Engineer: What is the target?

Analyst: A DUF1186 domain-containing protein from Chitinophaga, possibly just one domain of it. The site is almost entirely helical, with exposed hydrophobic side chains among polar and charged ones.

Engineer: The binder is a 76-residue minibinder, and these are the starting sequences.

Target: MSASIVIDNDISRLTGLMFTAPDQFFDQTKKFAATLTPDDLSLLRSRLHANLPVPENVDKAQLGLTGWLSASQYTIFEVIYHMGIPAVPMLKEIAFGEYDWIQANALDLLTRFYMDGKLPVEIIDEIDSNLGDMRYESHLYYAQHLIALRRKDQRYEAQVIQRIKNQDLHDAIKEIMDVK

Binder: PSEEITRYLEINPIVSLAVFVEFLYEMNQIIEKTEKEGAGKLSEEEIQKIINKDVKKLFKKSMKLITKIVFGLLDQ

The two are predicted to dock like this:
Amino acid sequence: MSASIVIDNDISRLTGLMFTAPDQFFDQTKKFAATLTPDDLSLLRSRLHANLPVPENVDKAQLGLTGWLSASQYTIFEVIYHMGIPAVPMLKEIAFGEYDWIQANALDLLTRFYMDGKLPVEIIDEIDSNLGDMRYESHLYYAQHLIALRRKDQRYEAQVIQRIKNQDLHDAIKEIMDVK
Amino acid sequence: PSEEITRYLEINPIVSLAVFVEFLYEMNQIIEKTEKEGAGKLSEEEIQKIINKDVKKLFKKSMKLITKIVFGLLDQ
Repeated sequence: MSASIVIDNDISRLTGLMFTAPDQFFDQTKKFAATLTPDDLSLLRSRLHANLPVPENVDKAQLGLTGWLSASQYTIFEVIYHMGIPAVPMLKEIAFGEYDWIQANALDLLTRFYMDGKLPVEIIDEIDSNLGDMRYESHLYYAQHLIALRRKDQRYEAQVIQRIKNQDLHDAIKEIMDVK
Repeated sequence: PSEEITRYLEINPIVSLAVFVEFLYEMNQIIEKTEKEGAGKLSEEEIQKIINKDVKKLFKKSMKLITKIVFGLLDQ
């Protein structure tokens, strides 16, 4: 069985937990990541746009192809997060490359590594310098991640938002925070 | 921290995950409805533009809901 088929089954199983046992999802993704090595990062990246098998306990008709792809991508990024700073070069390639829906997921992980004390603050300056070349969707999705980080560590999250100068991102943050 | 705040720290990722799952289901409803209603009337590009517009609107609504749940509960 090829390495991509084996990892696809693990990713599909973990992704299924989002729908059937969400209280197990985060622990199981961490445990799975612990079985991998940095050499597996390129394999994980190769699966970000693959059509992974949908487990029988997931309602494929309700979720659709796009919904399953998005859920699979969420799972892969959570696995990559637990693999740590060896992922940083790959995450920079995704975050600062051509537009992709998942660009914001990579921005989030880089920011989380800074918040964990694993990357220096200069990573935030690098993100800021690239935000001007990104689409509105990337600003919107990254803004959501920044707001979610606020729940875990308001000190680092506030410093990240204050350090970023890009106005489009600040406008996206205001738009999401303006709840009536 | 209060018991309610401690509980939210323990379940916040799960709450965000639940909202994300609901977003995915609603997104698929938008895709299927737009493709069905546009079939034979609109080009694939026109259908995709409508889907992208409506999904971005849904995403903003979902993110505002998450924000309201997390920060609104803290303000109450």

Analyst: Binder helix 1 lies against target Met18, Phe19, Leu63 and Tyr74, while helix 2 meets target Leu140, Tyr141 and Gln144. All structures and binding outcomes here come from evaluating computed models, not from measurement.

Engineer: With the starting binder as the running best, what is the net effect of p.Pro13Leu + p.Leu17Ser + p.Phe20Leu?

Analyst: A large predicted loss in binding, with no reliable placement. Binder Pro13 originally touches target Phe26, Leu17 nestles among Met18, Pro22, Phe25, Phe26 and Tyr74, and Phe20 meets Met18 and Tyr74. A small polar serine probably suits that oily patch poorly, though the mutations cannot be separated.

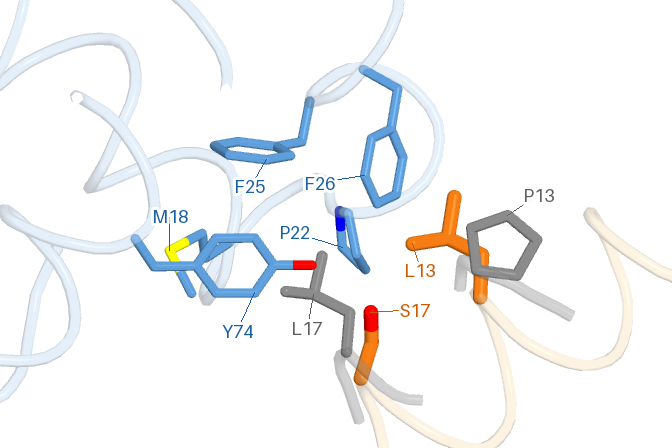
Binder p.Leu17Ser + p.Pro13Leu overlaid on the earlier pose near target Met18, Phe26 and Tyr74, with old side chains gray, new ones orange and target residues blue. These views use one predicted model apiece and draw its polar contacts as dashes; the text follows the consensus of the predictions, so the two can differ.

Engineer: Keep or toss p.Phe20Val + p.Val21Ile?

Analyst: Toss; predicted binding worsens sharply, and the model cannot settle on a pose. Binder Phe20 and Val21 share target Met18, with Val21 also touching Phe19. Both replacements are hydrophobic, so shape may matter as much as oiliness.

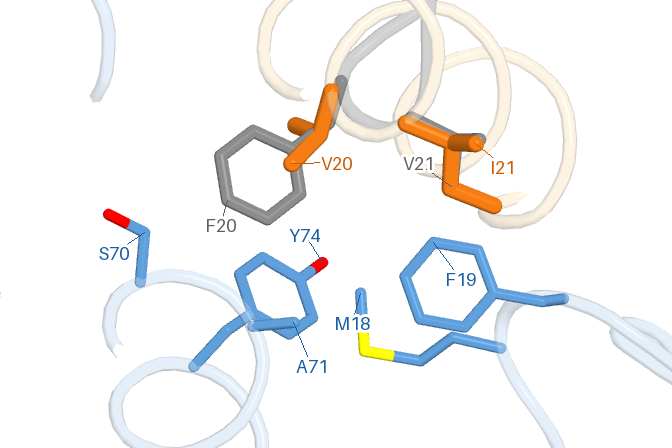
Binder p.Phe20Val + p.Val21Ile beside target Met18, Phe19 and Tyr74.

Engineer: Does p.Phe20Tyr + p.Leu24Met + p.Glu32Ala improve recognition?

Analyst: No, predicted recognition is far worse, and the pose is uncertain. Binder Leu24 normally rests on target Leu63, Gly67 and Ala71, while Glu32 only grazes Ala61. An added hydroxyl at 20 or a longer chain at 24 could disturb a close fit.

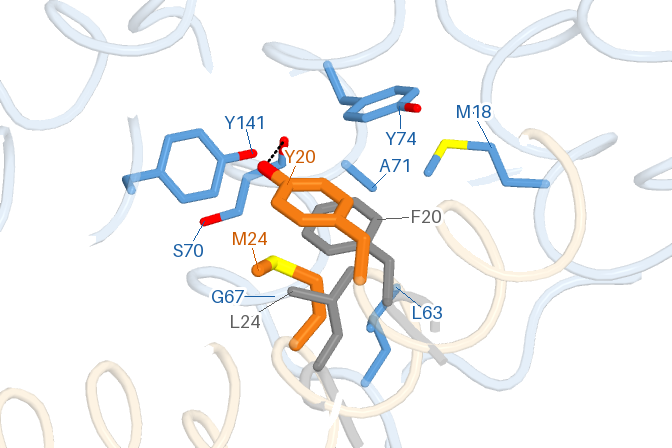
Binder p.Leu24Met + p.Phe20Tyr near target Leu63, Ala71 and Tyr74.

Engineer: What is the net effect of p.Phe20Met + p.Leu24Gly + p.Glu32Tyr?

Analyst: A large predicted loss, again without a dependable pose. Methionine lacks the ring that meets target Tyr74, and glycine removes the side chain covering Leu63 and Ala71. Glycine also tends to loosen helices.

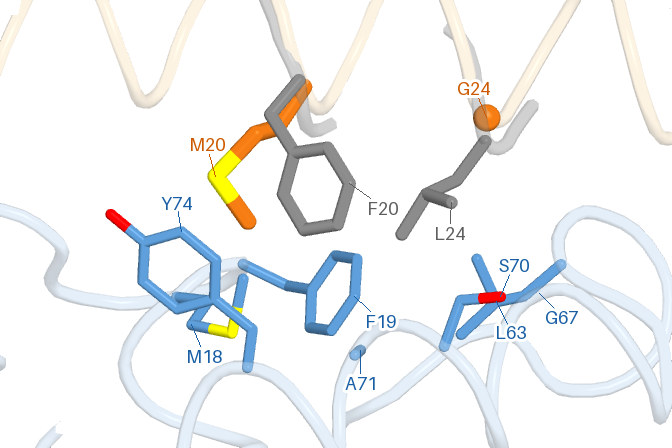
Binder p.Phe20Met + p.Leu24Gly overlaid on the earlier pose near target Met18, Leu63 and Tyr74.

Engineer: On helix 2, keep or toss p.Phe59Gln + p.Ile66Leu?

Analyst: Toss; modelled binding falls steeply, and no convincing complex emerges. Binder Phe59 covers target Leu140, Tyr141 and Gln144, whereas Ile66 just brushes Gln144. Trading that ring for a polar amide is the likelier cause.

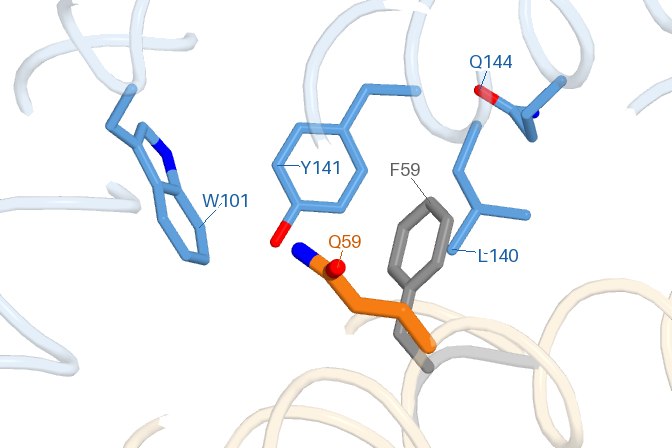
Binder p.Phe59Gln overlaid on the earlier pose near target Trp101, Leu140 and Tyr141.

Engineer: Does p.Lys60Thr + p.Ile66Met improve recognition?

Analyst: Yes, predicted recognition improves, making this the running best. Binder Lys60's hydrogen bond to target Tyr136 and salt bridge to Glu175 give way to simple contact between Thr60 and Glu175. Binder Lys56 loses its bridge to target Glu137 too. However, binder Met66 sits more fully against target Gln144, and binder Phe71 gains target Arg151. Exposed salt bridges compete with water, so packing may be worth more here.

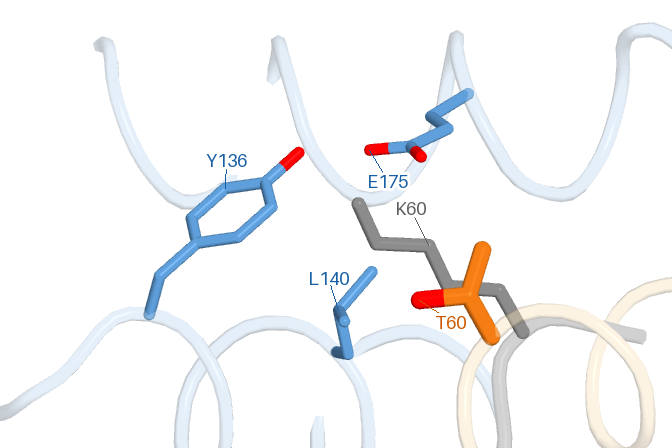
Binder p.Lys60Thr beside target Tyr136, Leu140 and Glu175.

Engineer: What does p.Tyr25Asn + p.Met63Thr + p.Lys64Met do to that running best?

Analyst: It brings a large predicted loss and leaves the pose unresolved. Beforehand, binder Tyr25 spans target Phe19, Gln62 and Leu63, Met63 meets Gln144, and Lys64 meets Glu175. Shorter, polar side chains at 25 and 63 plausibly leave those surfaces uncovered.

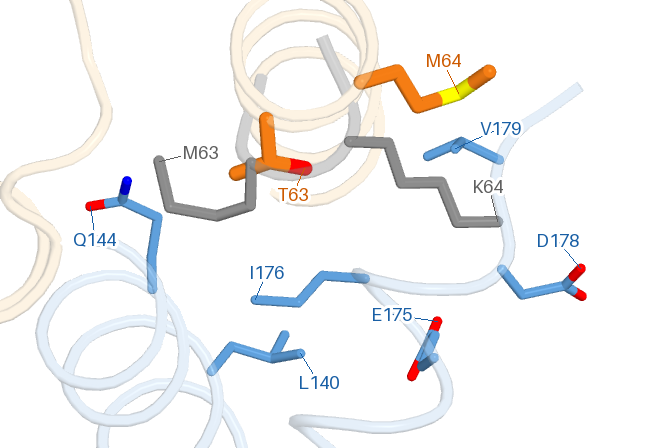
Binder p.Lys64Met + p.Met63Thr overlaid on the earlier pose near target Gln144 and Glu175.

Engineer: Keep or toss p.Arg7Gln + p.Glu10Tyr?

Analyst: Toss; predicted binding worsens. Binder position 7 has no lasting contact either way. Where Glu10 skims target Lys152, Tyr10 lies against Arg151 and Lys152 and hydrogen-bonds to the Arg150 backbone. But binder Val70 and Phe71 lose target Arg151, so the tyrosine may be displacing useful contacts.

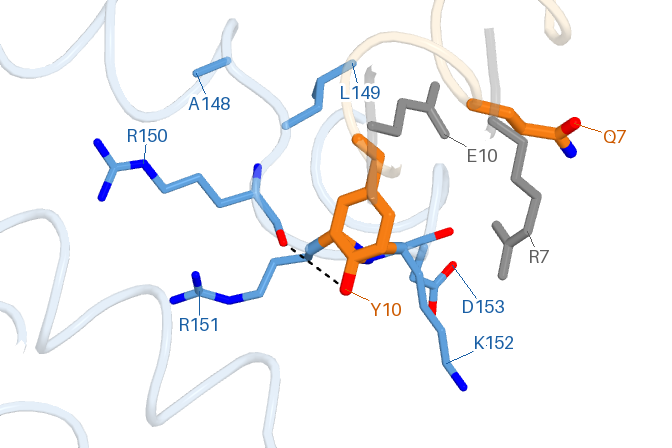
Binder p.Glu10Tyr + p.Arg7Gln near target Arg150, Arg151 and Lys152.

Engineer: Does p.Phe20Leu + p.Leu24Tyr improve recognition?

Analyst: No, predicted recognition worsens. Binder Phe20 reaches target Met18, Ser70, Ala71 and Tyr74, but Leu20 retains only Tyr74. Binder Tyr24 meets Ser70 and Ala71, abandoning Leu63 and Gly67. Moving the ring a turn along the helix apparently fails to restore the fit.

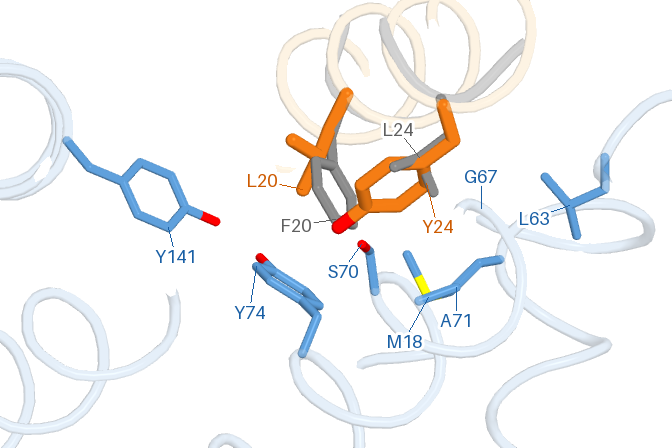
Binder p.Leu24Tyr + p.Phe20Leu near target Leu63, Ser70, Ala71 and Tyr74.

Engineer: What is the net effect of p.Glu32Leu + p.Lys68Trp?

Analyst: A large predicted loss. Binder Glu32's faint touch on target Ala61 and Lys68's contact with Val179 disappear, and neither replacement finds a steady partner. Such modest changes hardly explain the size of the drop.

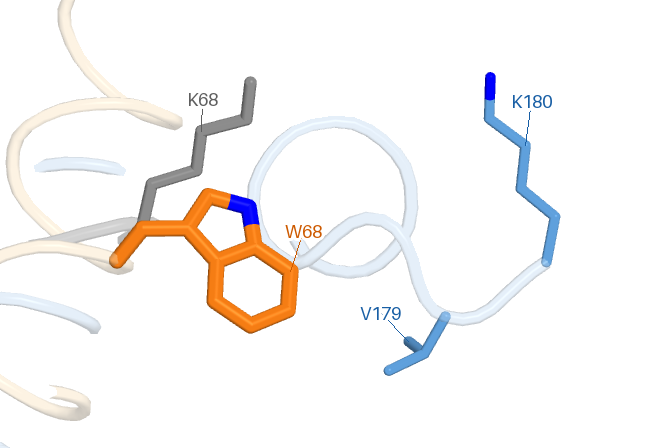
Binder p.Lys68Trp near target Val179 and Lys180.

Engineer: Keep or toss p.Pro13Lys + p.Thr34Ile + p.Thr60Leu?

Analyst: Keep; predicted binding improves greatly, and this becomes the running best. Binder position 60 shifts from target Glu175 to Leu140, a natural partner for leucine. Lys13 maintains contact with target Phe26, and position 34 stays off the interface. Binder Pro1 gains target Asp116, and Ile5 gains Met115 and Leu149, although some contacts, including those with target Asp23 and Met177, go. Removing proline may regularize helix 1, but no mutation earns the credit alone.

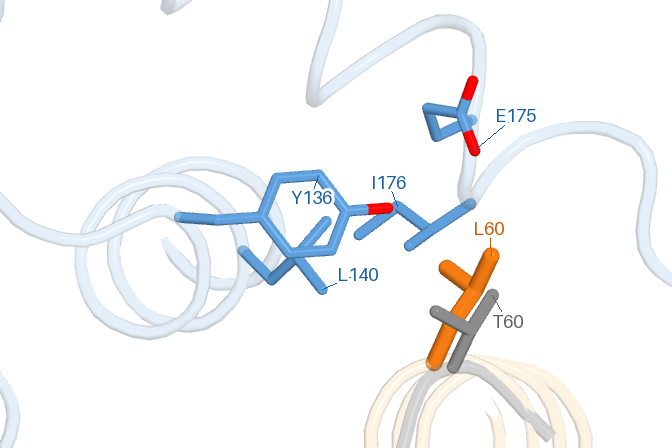
Binder p.Thr60Leu beside target Leu140 and Glu175.

Engineer: Does p.Asn12Tyr + p.Met66Lys improve recognition?

Analyst: No; predicted recognition is about the same, so the running best stands. Binder Asn12 hydrogen-bonds to target Gln144; Tyr12 bonds to Asp108 instead and also touches Arg112, Gln144 and His145. Lys66 still meets Gln144. Binder Tyr8 loses its bond to Gln144, and Phe23 loses target Trp101, perhaps cancelling the gains.

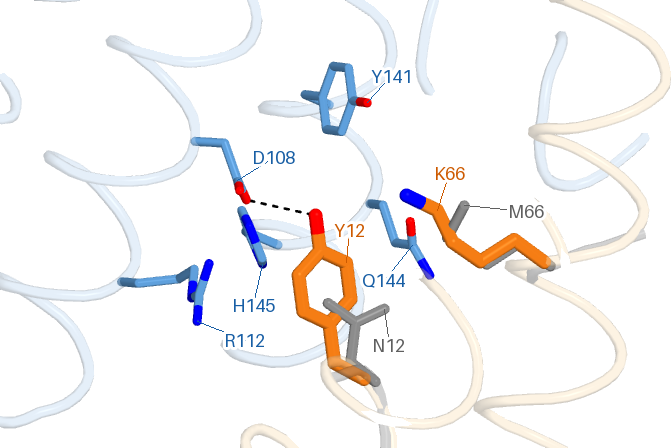
Binder p.Asn12Tyr + p.Met66Lys near target Asp108, Arg112, Gln144 and His145.

Engineer: What is the net effect of p.Met27Ile + p.Asn28Gln + p.Ile31Met?

Analyst: A large predicted loss, with no trustworthy pose. In the running best, binder Met27 and Ile31 touch target Thr66, and Asn28 hydrogen-bonds to the backbone of Ala61 and Gln62. Such bonds need precise reach, which glutamine's extra carbon could spoil.

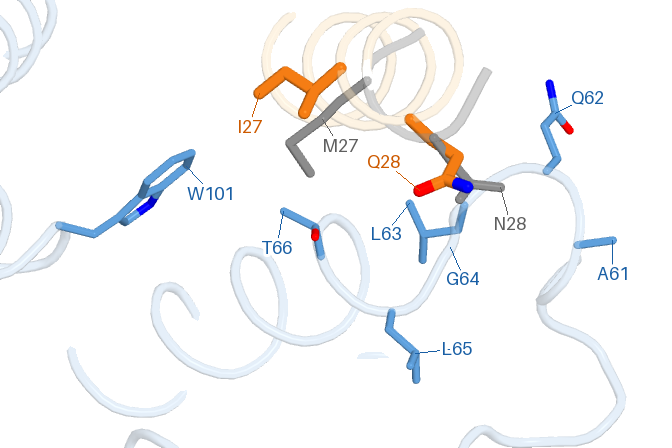
Binder p.Asn28Gln + p.Met27Ile near target Ala61, Gln62 and Thr66.

Engineer: Keep or toss p.Asn12Tyr + p.Ser16Gly + p.Met66Leu?

Analyst: Either; predicted binding is essentially unaffected, and the running best stays. Binder Tyr12 again bonds to target Asp108, Gly16 grazes Tyr74 as serine does, and Leu66 loosens the contact with Gln144. Leucine's being tolerated here supports suspecting p.Phe59Gln earlier.

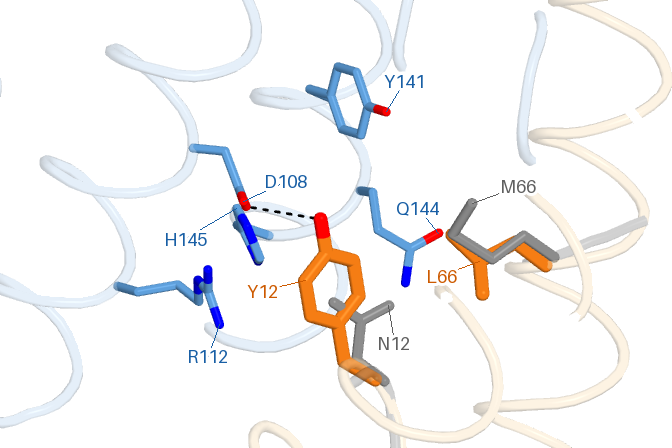
Binder p.Asn12Tyr + p.Met66Leu near target Asp108, Gln144 and His145.

Engineer: Does p.Ile5Trp + p.Asn12Ser + p.Tyr25Ser improve recognition?

Analyst: No, predicted recognition is much worse. Binder Trp5 keeps target Met115 but loses Leu149, and Ser12 drops the hydrogen bond to Gln144. Ser25 bonds to target Gln62 but leaves Phe19 and Leu63. As with asparagine at 25, a small polar group seems a poor substitute for the ring.

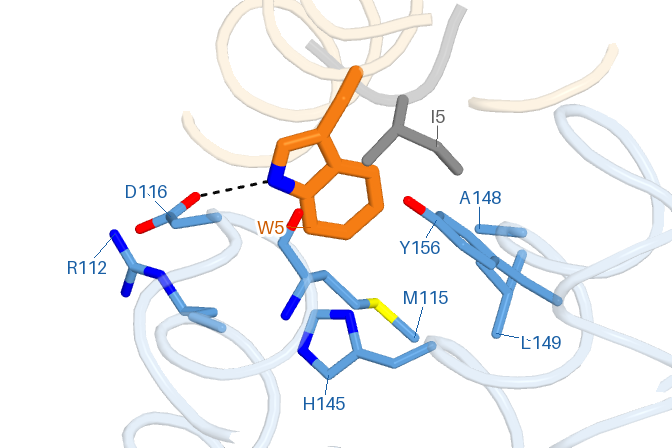
Binder p.Ile5Trp near target Met115 and Leu149.

Engineer: What is the net effect of p.Tyr8His + p.Met66Tyr?

Analyst: A large predicted loss. Binder Tyr8 lies against target Met115, His145 and Ala148 and hydrogen-bonds to Gln144 and His145; His8 holds no steady contact. Position 66 moves from target Gln144 to Ala148, the pose shifts, and binder Pro1 and Ile5 disengage. Histidine may be too short, or Tyr66 may crowd the site.

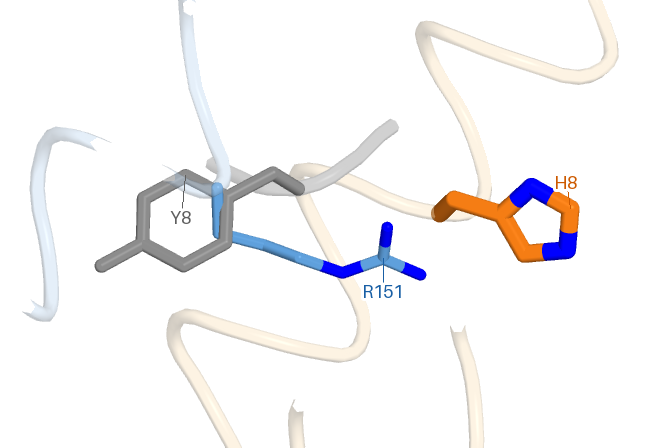
Binder p.Tyr8His with target Arg151, the old binder overlaid on the new pose.

Engineer: Keep or toss p.Leu17Ala + p.Phe23Glu?

Analyst: Toss; predicted binding worsens heavily, and no credible pose remains. Alanine shrinks the binder side chain that fills the patch of target Met18, Phe25, Phe26 and Tyr74. Glutamate puts a charge where binder Phe23 meets target Trp101. Both probably sacrifice hydrophobic burial.

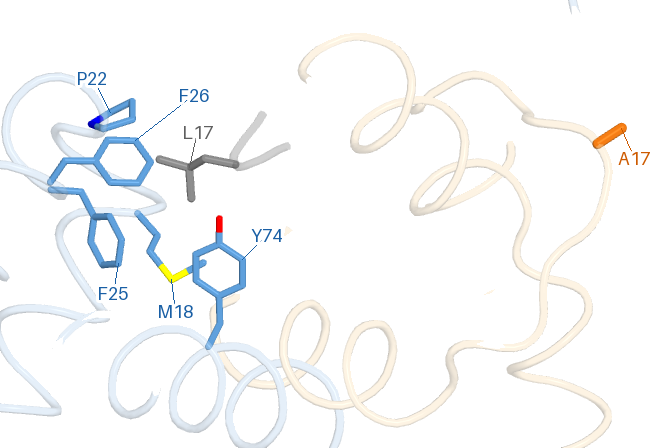
Binder p.Leu17Ala overlaid on the earlier pose near target Met18, Phe25, Phe26 and Tyr74.

Engineer: Which design is best overall?

Analyst: The one carrying p.Pro13Lys + p.Thr34Ile + p.Lys60Leu + p.Ile66Met relative to the start. Its predicted binding is far better, and its interface is modelled with confidence.

Final binder: PSEEITRYLEINKIVSLAVFVEFLYEMNQIIEKIEKEGAGKLSEEEIQKIINKDVKKLFLKSMKLMTKIVFGLLDQ

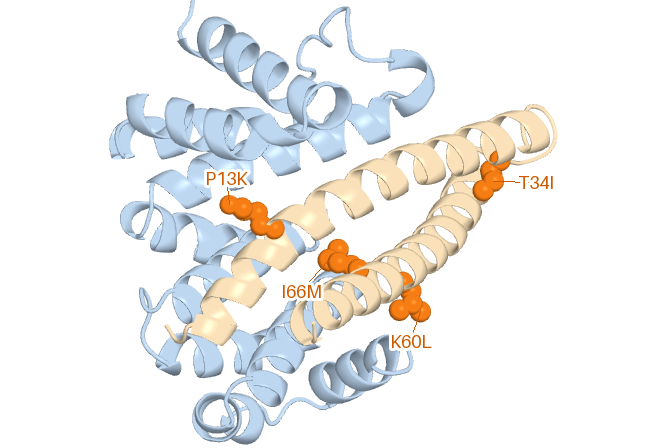
The whole final complex, with the target pale blue, the binder pale orange and side chains that differ from the start as orange spheres.

Engineer: What does this target want from a binder?

Analyst: The predictions favor a closely fitted hydrophobic face on binder helix 1, although mutations come in groups and individual roles are inferred. Leu17, Phe20, Val21, Leu24 and Tyr25 cover the target from Met18 and Phe19 across to Leu63 and Tyr74. Ile5 reaches target Met115 and Leu149, and Phe23 meets Trp101. On helix 2, they favor nonpolar Phe59, Leu60 and Met63 around target Leu140 and Tyr141.

They also favor well-placed hydrogen bonds, from binder Tyr8 to target Gln144 and His145 and from binder Asn28 to the target backbone. There is some latitude at binder position 12, which accepts asparagine or tyrosine, and at 66, which accepts methionine, leucine or lysine.

They argue against small or polar replacements on the hydrophobic face, even conservative swaps at 20 and 24, and bulky additions at the rim that cost existing contacts.